Scientist: This site on the ATP synthase F1 epsilon subunit from Actinomycetes mixes aromatic and aliphatic side chains with charges of both signs. How does an antibody Fv cover the greasy parts while satisfying the polar groups among them?

The target sequence is: MASGRSLQVEVVSHEGRLWHGSAASVQIPTVDGSLGVLPGRQPLLAQLGEGAVTVTRSDEVTSFTVSGGFASVDNDYVTIVADHAIVVVQ

The starting Fv is: VH: QVQLVQSGAEVKKPGASVKVSCKASGYTFTSDDINWMRQAPGQGLEWMGWIFPGNGDTTYADKFQGRVTFTLDTSISTAYMELSRLRSDDTAVYYCAREKVIGRAGPSTLDIWGQGTLVTVSS VL: DVVMTQSPLSLPVTLGQPASISCRSSQSLSRYVGNLLLHWYLQKPGQSPQLLIYLASKRFSGVPDRFSGSGSGTDFTLKISRVEAEDVGVYYCMQSYGYPYTFGQGTKLEIK

The predicted pose of the binder on its target:
Amino acid sequence: MASGRSLQVEVVSHEGRLWHGSAASVQIPTVDGSLGVLPGRQPLLAQLGEGAVTVTRSDEVTSFTVSGGFASVDNDYVTIVADHAIVVVQ
Amino acid sequence: QVQLVQSGAEVKKPGASVKVSCKASGYTFTSDDINWMRQAPGQGLEWMGWIFPGNGDTTYADKFQGRVTFTLDTSISTAYMELSRLRSDDTAVYYCAREKVIGRAGPSTLDIWGQGTLVTVSS
Amino acid sequence: DVVMTQSPLSLPVTLGQPASISCRSSQSLSRYVGNLLLHWYLQKPGQSPQLLIYLASKRFSGVPDRFSGSGSGTDFTLKISRVEAEDVGVYYCMQSYGYPYTFGQGTKLEIK
């Protein structure tokens, strides 16, 4: 059931902005394990591990292999700041 | 040098549409959002939304939802703003601006603006 | 929407004297501990806006050090230590904390 809310997501690296847009959910590889983010999540700041950030929209899924950096969640804004990131081509 | 160059002034009648172009040079067009703002004569600035050239996603301010459309032609590094069903209070200077990520911290800001495009709506 | 309220709206200043412009937001602009998503722009006569200060206090590249910004939470200040003729124009604060991005009404700085 849709709440009328979505996440605002950006993925950035030293190469620039790789993703910006709305999303239904984001899966984040943190040093403490994989983290799923939905709208309404409490604020958090997490250190990125190695793995895939997955951005899910109603009509597409986009993944990034990331290594190092951090993720920030606040008021449905999700910012992934990766030391290194590569778009996973499907 | 980083530059945003907009199309020239337009005069339109109520009910028509206008399409303003914004050509980018001097940076990787697909790496930063293009935001659109307007400024009515003698008034302040109003944000209309953004488009991200990297994936084509858009966000529109609620006030303009349903009347404004942002599009791209990435082959010529150009963004477009189309505003439909024009009325006299749409008379304004329309600006595009780049929203660039600042440092590693993740925040961004509107660092480079186009020169502006005057759109006049009158009968 | 986050409402941005500037004061004064008109600011006549004698050359060489300090100037101060206030901006207040209807809610806190703090995100990520310590980052204030508040920015200052100058629109000189006949020109597009140009960035002066970002994140409340950081000077953009090429901006003279006579410009400084400060603030916390909802109250923000732009200061010019010694006003020069080239500083004439309209100053806007803008928040990027949430959509829609919103601007203050503008402060017109003039030399008296």

Colleague: We can compare replacements with the running best, numbering each chain sequentially rather than by an antibody scheme. All structures and outcomes here are computed, not measured.

Scientist: How does heavy-chain D33N change affinity for the target?

Colleague: It probably lowers it greatly. Heavy-chain Asp33, in CDR-H1, forms a salt bridge with target Arg17 and hydrogen-bonds to target His20. With asparagine, no reliable binding arrangement emerges. The two side chains are similar in size, so the lost charge is the likely cause.

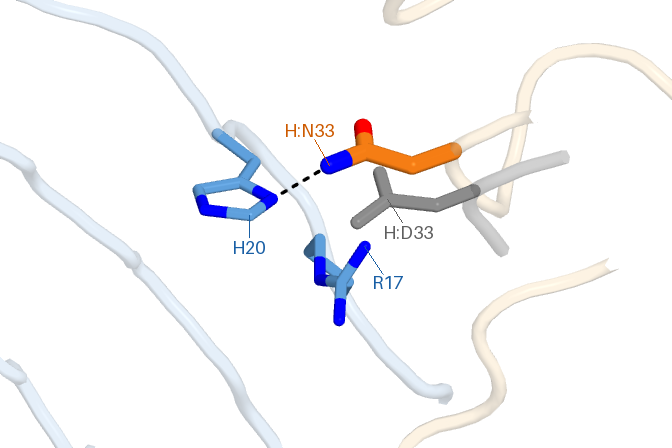
Heavy-chain D33N near target Arg17 and His20, with the old side chain gray, the new one orange and target residues blue. Dashes in these pictures mark polar contacts in a single prediction; the text counts only contacts that most of the models share.

Scientist: Does heavy-chain F52S with light-chain Y97M bind more or less avidly than the running best?

Colleague: Far less avidly, by prediction. Heavy-chain Phe52, in CDR-H2, lies against target Arg17, Leu18, Trp19 and His20, while light-chain Tyr97, in CDR-L3, only grazes the target. The variant cannot be placed with confidence. Losing the phenylalanine's broad contact is a plausible cause, but this trial cannot separate the replacements.

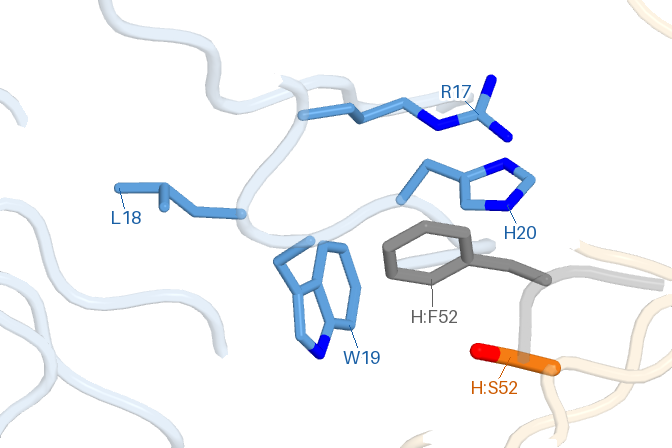
Heavy-chain F52S beside target Arg17, Leu18, Trp19 and His20.

Scientist: Verdict on heavy-chain D33Y with light-chain Y99I?

Colleague: Strongly detrimental in the prediction. The pair removes both the charge facing target Arg17 and the CDR-L3 ring resting on target Gln8 and Tyr77. The resulting complex is too uncertain to show what the new side chains do.

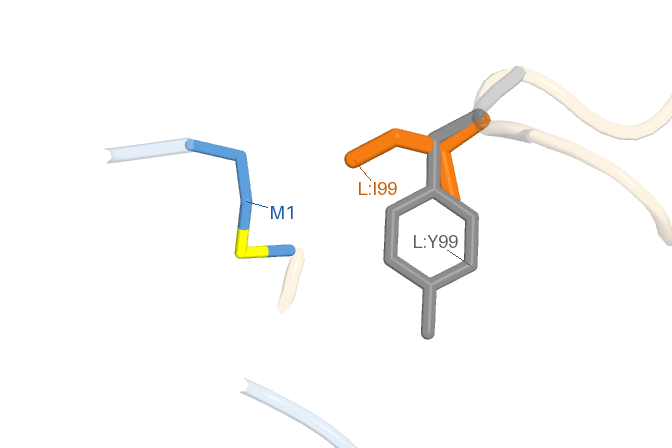
Light-chain Y99I, with the old binder laid onto the new pose and target Met1 drawn.

Scientist: What does light-chain Y32I do to affinity?

Colleague: It is predicted to raise it, and this becomes the running best. In CDR-L1, the tyrosine contacts target Ser72 and hydrogen-bonds to target Thr79. Isoleucine instead meets target Pro43 and Leu44 and makes a backbone hydrogen bond to target Asp74, while light-chain Val33 gains contact with target Leu45. A branched aliphatic residue seems to settle the loop onto this nonpolar patch.

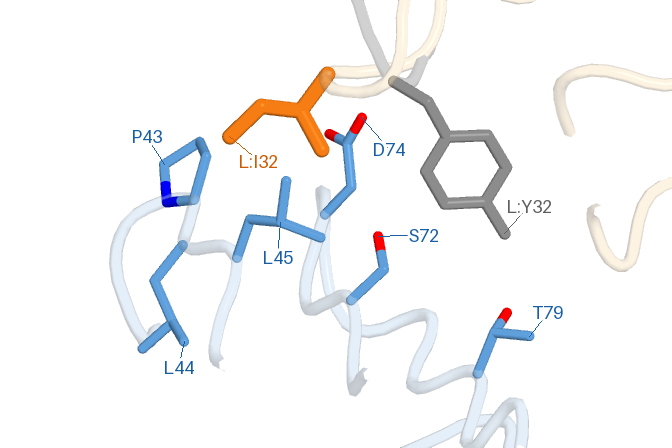
Light-chain Y32I among target Pro43, Leu44, Leu45, Ser72, Asp74 and Thr79.

Scientist: Does the light-chain G98Q variant bind more or less avidly?

Colleague: About equally, as modelled. The CDR-L3 glycine hardly reaches target Tyr77, whereas glutamine rests against it. The added contact brings no clear benefit, so the running best stands.

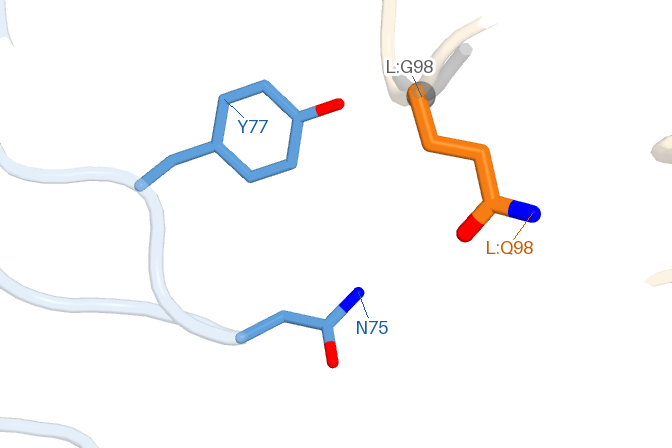
Light-chain G98Q near target Asn75 and Tyr77.

Scientist: Your verdict on heavy-chain D57N?

Colleague: Predicted to be beneficial, and carried forward. The CDR-H2 aspartate has a salt bridge with target Arg57 and a hydrogen bond to the backbone of target Ser22. Asparagine trades these for a hydrogen bond to the backbone of target His20, staying against target Gly21. Its amide can donate a hydrogen bond, which may be worth more here than the charge pair.

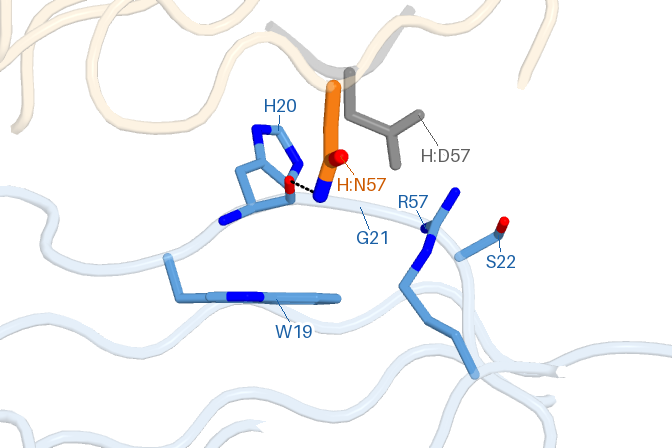
Heavy-chain D57N with target His20, Gly21, Ser22 and Arg57.

Scientist: How do light-chain S30L and G98Q together change affinity?

Colleague: They are expected to raise it, and both join the running best. Glutamine again lies against target Tyr77, while the CDR-L1 leucine, like the serine, only brushes target Asp74. G98Q alone is neutral on the earlier background, so the leucine or the combination may matter, but the contacts don't explain the gain.

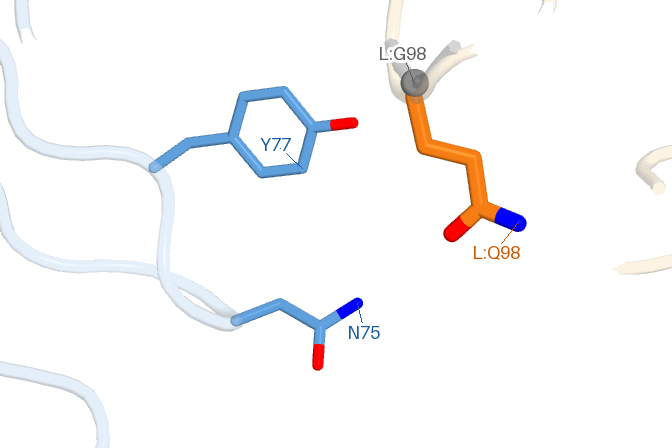
Light-chain G98Q beside target Asn75 and Tyr77.

Scientist: Is binding tighter or looser with heavy-chain F52L?

Colleague: Much looser, by prediction. Leucine still touches target Arg17, Trp19 and His20 but loses Leu18. Across the interface, light-chain Gln98 and Tyr99 lose their hold on target Tyr77. The flat phenyl ring may help set how the whole Fv sits.

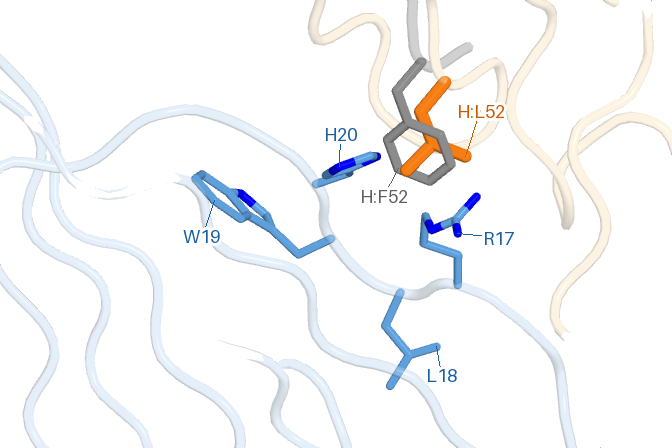
Heavy-chain F52L with target Arg17, Leu18, Trp19 and His20.

Scientist: Verdict on light-chain Y99M?

Colleague: Detrimental, as computed. In the running best, this tyrosine contacts target Gln8 and Tyr77, with a hydrogen bond to target His20 and a backbone hydrogen bond to Tyr77. Methionine keeps only the Gln8 contact. A flexible chain without a hydroxyl apparently cannot bridge these strands.

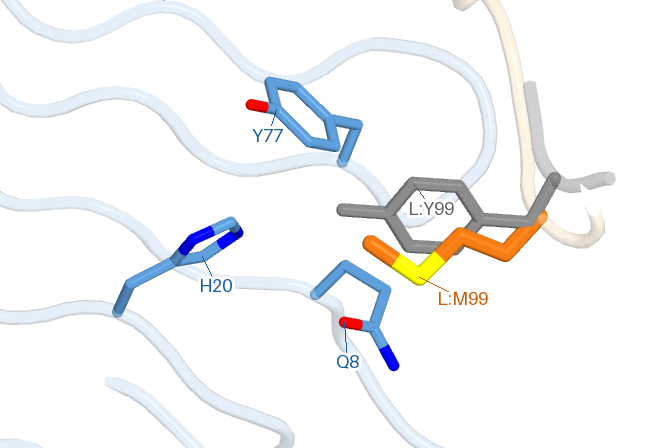
Light-chain Y99M near target Gln8, His20 and Tyr77.

Scientist: What happens to affinity with heavy-chain G106R and light-chain L30V?

Colleague: It is predicted to fall. Arginine in CDR-H3 leans on target Val12 and Val81, which glycine scarcely reaches, and light-chain Val30 skims target Asp74 as leucine does. Heavy-chain Asp33 loses its packing against target Arg17. Putting a charge beside valines may be costly, though neither replacement is tested alone.

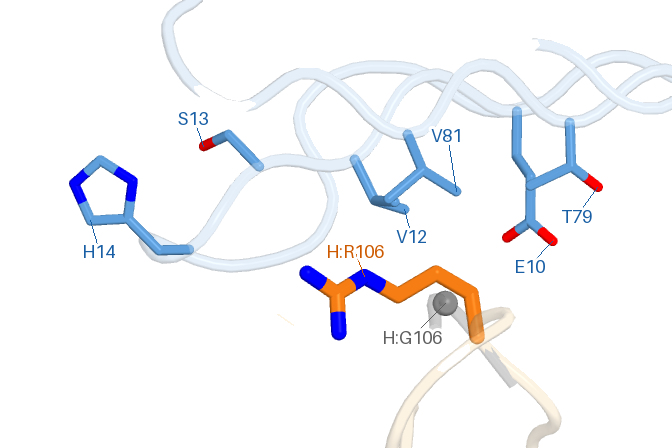
Heavy-chain G106R near target Glu10, Val12 and Val81.

Scientist: Does light-chain I32S with light-chain Y99R bind more or less avidly?

Colleague: Far less avidly, in the model. Serine hydrogen-bonds to target Asp74 but gives up target Pro43 and Leu44. Arginine keeps target Gln8 but loses target His20 and Tyr77. Both swap nonpolar packing surface for polar groups, so both could contribute.

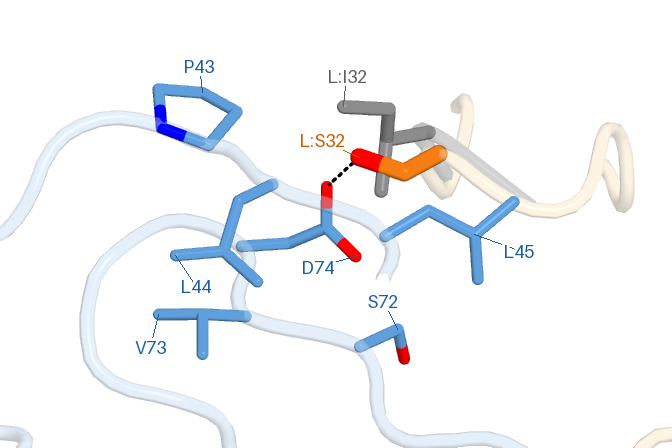
Light-chain I32S with target Pro43, Leu44, Leu45 and Asp74.

Scientist: And the verdict on heavy-chain D33E?

Colleague: Predicted to be detrimental. Glutamate preserves the salt bridge with target Arg17 and the hydrogen bond to target His20, but heavy-chain Glu99 loses its backbone hydrogen bond to that arginine. The extra methylene probably disturbs the surrounding network, suggesting that length matters as well as charge.

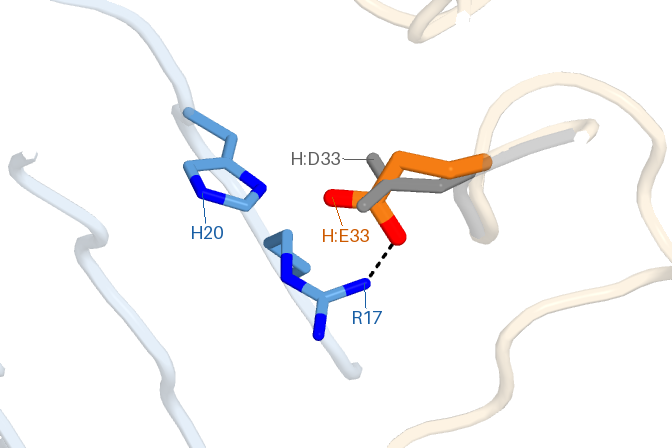
Heavy-chain D33E beside target Arg17 and His20.

Scientist: How does light-chain R31D change affinity?

Colleague: It lowers the predicted affinity. The CDR-L1 arginine lies along target Asp74 and Tyr77, while aspartate makes only glancing contact with Asp74. Shorter reach and repulsion between the acids are likely reasons, and a new hydrogen bond from light-chain Gln98 to target Asn75 doesn't compensate.

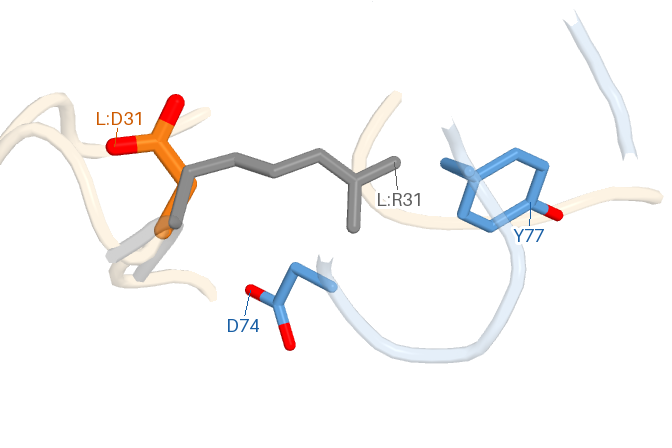
Light-chain R31D near target Asp74 and Tyr77.

Scientist: With heavy-chain F52Y and N57D, is binding stronger or weaker?

Colleague: Much weaker, as computed. Tyrosine loses target Leu18, and aspartate regains target Arg57 at the expense of the bond to target His20's backbone. Heavy-chain Ser31 also loses its backbone hydrogen bond with target Arg17. N57D undoes an earlier gain, so the added hydroxyl's share of the damage is unclear.

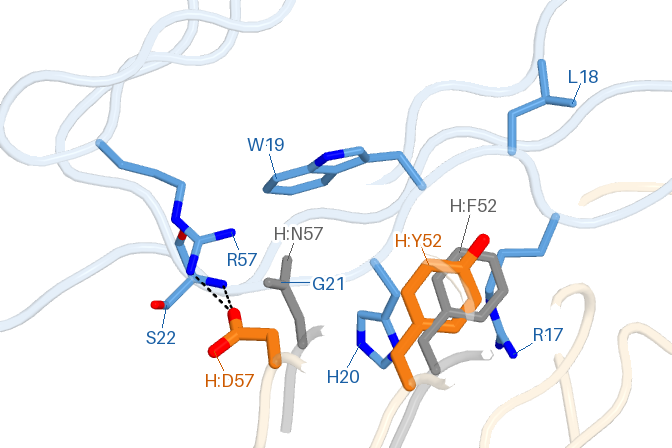
Heavy-chain F52Y and N57D with target Arg17 through Ser22 and Arg57.

Scientist: Verdict on light-chain Q98H?

Colleague: Neutral in the prediction, so glutamine stays. Both side chains rest against target Tyr77, and this position seems to accept an amide or a ring.

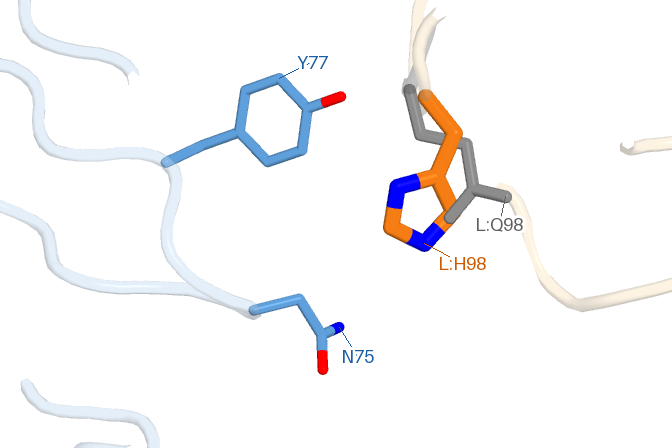
Light-chain Q98H beside target Asn75 and Tyr77.

Scientist: What do heavy-chain D33N and light-chain Y97L do to affinity?

Colleague: They are expected to lower it sharply. Asparagine hydrogen-bonds to target Arg17 and His20 but has no salt bridge, and heavy-chain Glu99 and Ser108 lose their bonds to that arginine. Leucine cannot make light-chain Tyr97's hydrogen bond to target Asp74. D33N alone is very damaging in the starting design, so the leucine's cost is uncertain.

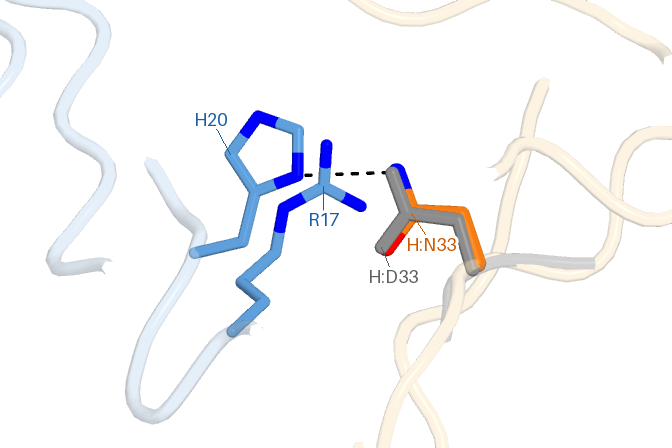
Heavy-chain D33N with target Arg17 and His20.

Scientist: Does heavy-chain D33W with light-chain Y99G bind more or less avidly?

Colleague: Far less avidly, by prediction, and no trustworthy complex emerges. Tryptophan puts a bulky neutral ring where the acid pairs with target Arg17, and glycine removes the side chain spanning target Gln8, His20 and Tyr77. Two anchors are presumably lost at once.

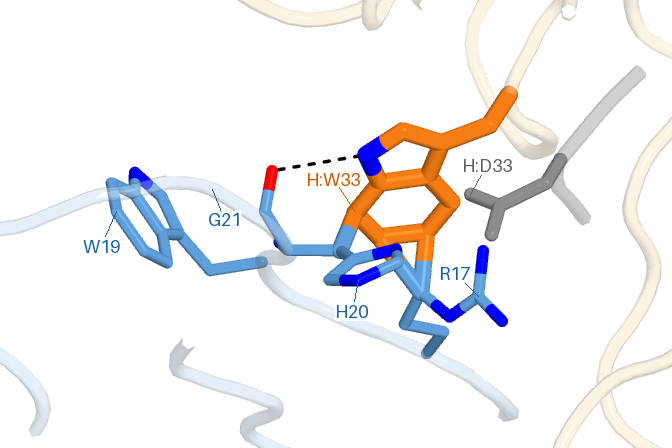
Heavy-chain D33W near target Arg17, Trp19, His20 and Gly21.

Scientist: Verdict on heavy-chain G106Y?

Colleague: Neutral, as modelled, and glycine stays. It sits at the fringe of target Glu10, Val12 and Val81, whereas tyrosine packs against Val81. There seems to be room for a ring, but little reward.

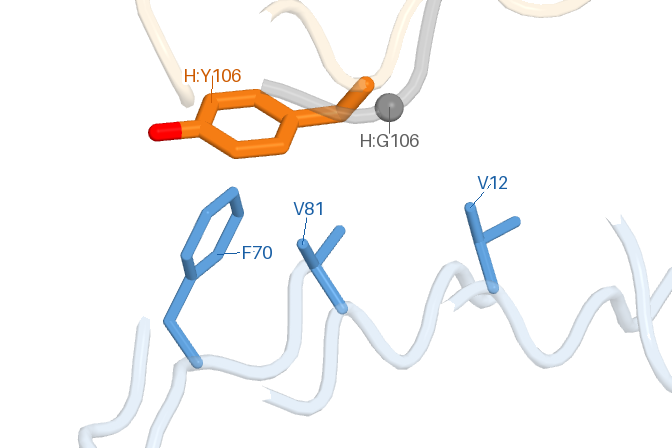
Heavy-chain G106Y near target Val12, Phe70 and Val81.

Scientist: Which design is best overall?

Colleague: The one carrying heavy-chain D57N and light-chain S30L, Y32I and G98Q. It ranks far above the start, and its interface is predicted with confidence.

Its sequence is: VH: QVQLVQSGAEVKKPGASVKVSCKASGYTFTSDDINWMRQAPGQGLEWMGWIFPGNGNTTYADKFQGRVTFTLDTSISTAYMELSRLRSDDTAVYYCAREKVIGRAGPSTLDIWGQGTLVTVSS VL: DVVMTQSPLSLPVTLGQPASISCRSSQSLLRIVGNLLLHWYLQKPGQSPQLLIYLASKRFSGVPDRFSGSGSGTDFTLKISRVEAEDVGVYYCMQSYQYPYTFGQGTKLEIK

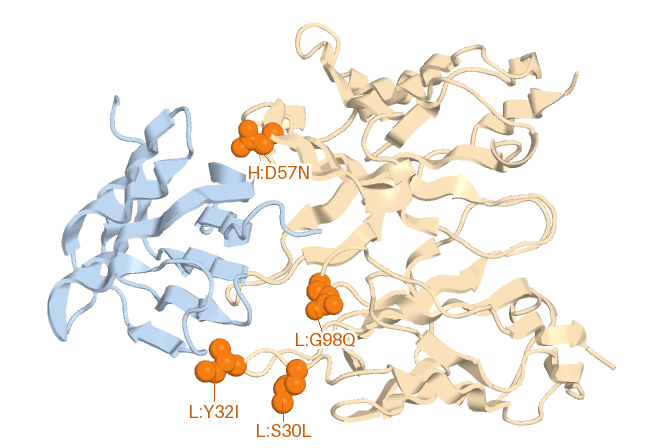
The final complex, with the target pale blue, the binder pale orange and side chains that differ from the start as orange spheres.

Scientist: What does this target want from a binder?

Colleague: Around target Arg17 through Gly21, the predictions favor a short acid at heavy-chain 33, a phenyl ring at heavy-chain 52 and a neutral amide at heavy-chain 57. They favor a branched aliphatic residue at light-chain 32 for target Pro43 and Leu44, arginine over an acid at light-chain 31 near target Asp74, and tyrosine at light-chain 99 to span target Gln8, His20 and Tyr77. Light-chain Leu30 and Gln98 help as a pair, while extra contact alone at light-chain 98 or heavy-chain 106 earns little. The predictions argue against neutralizing or lengthening heavy-chain Asp33, and against stripping the rings from heavy-chain Phe52 and light-chain Tyr99.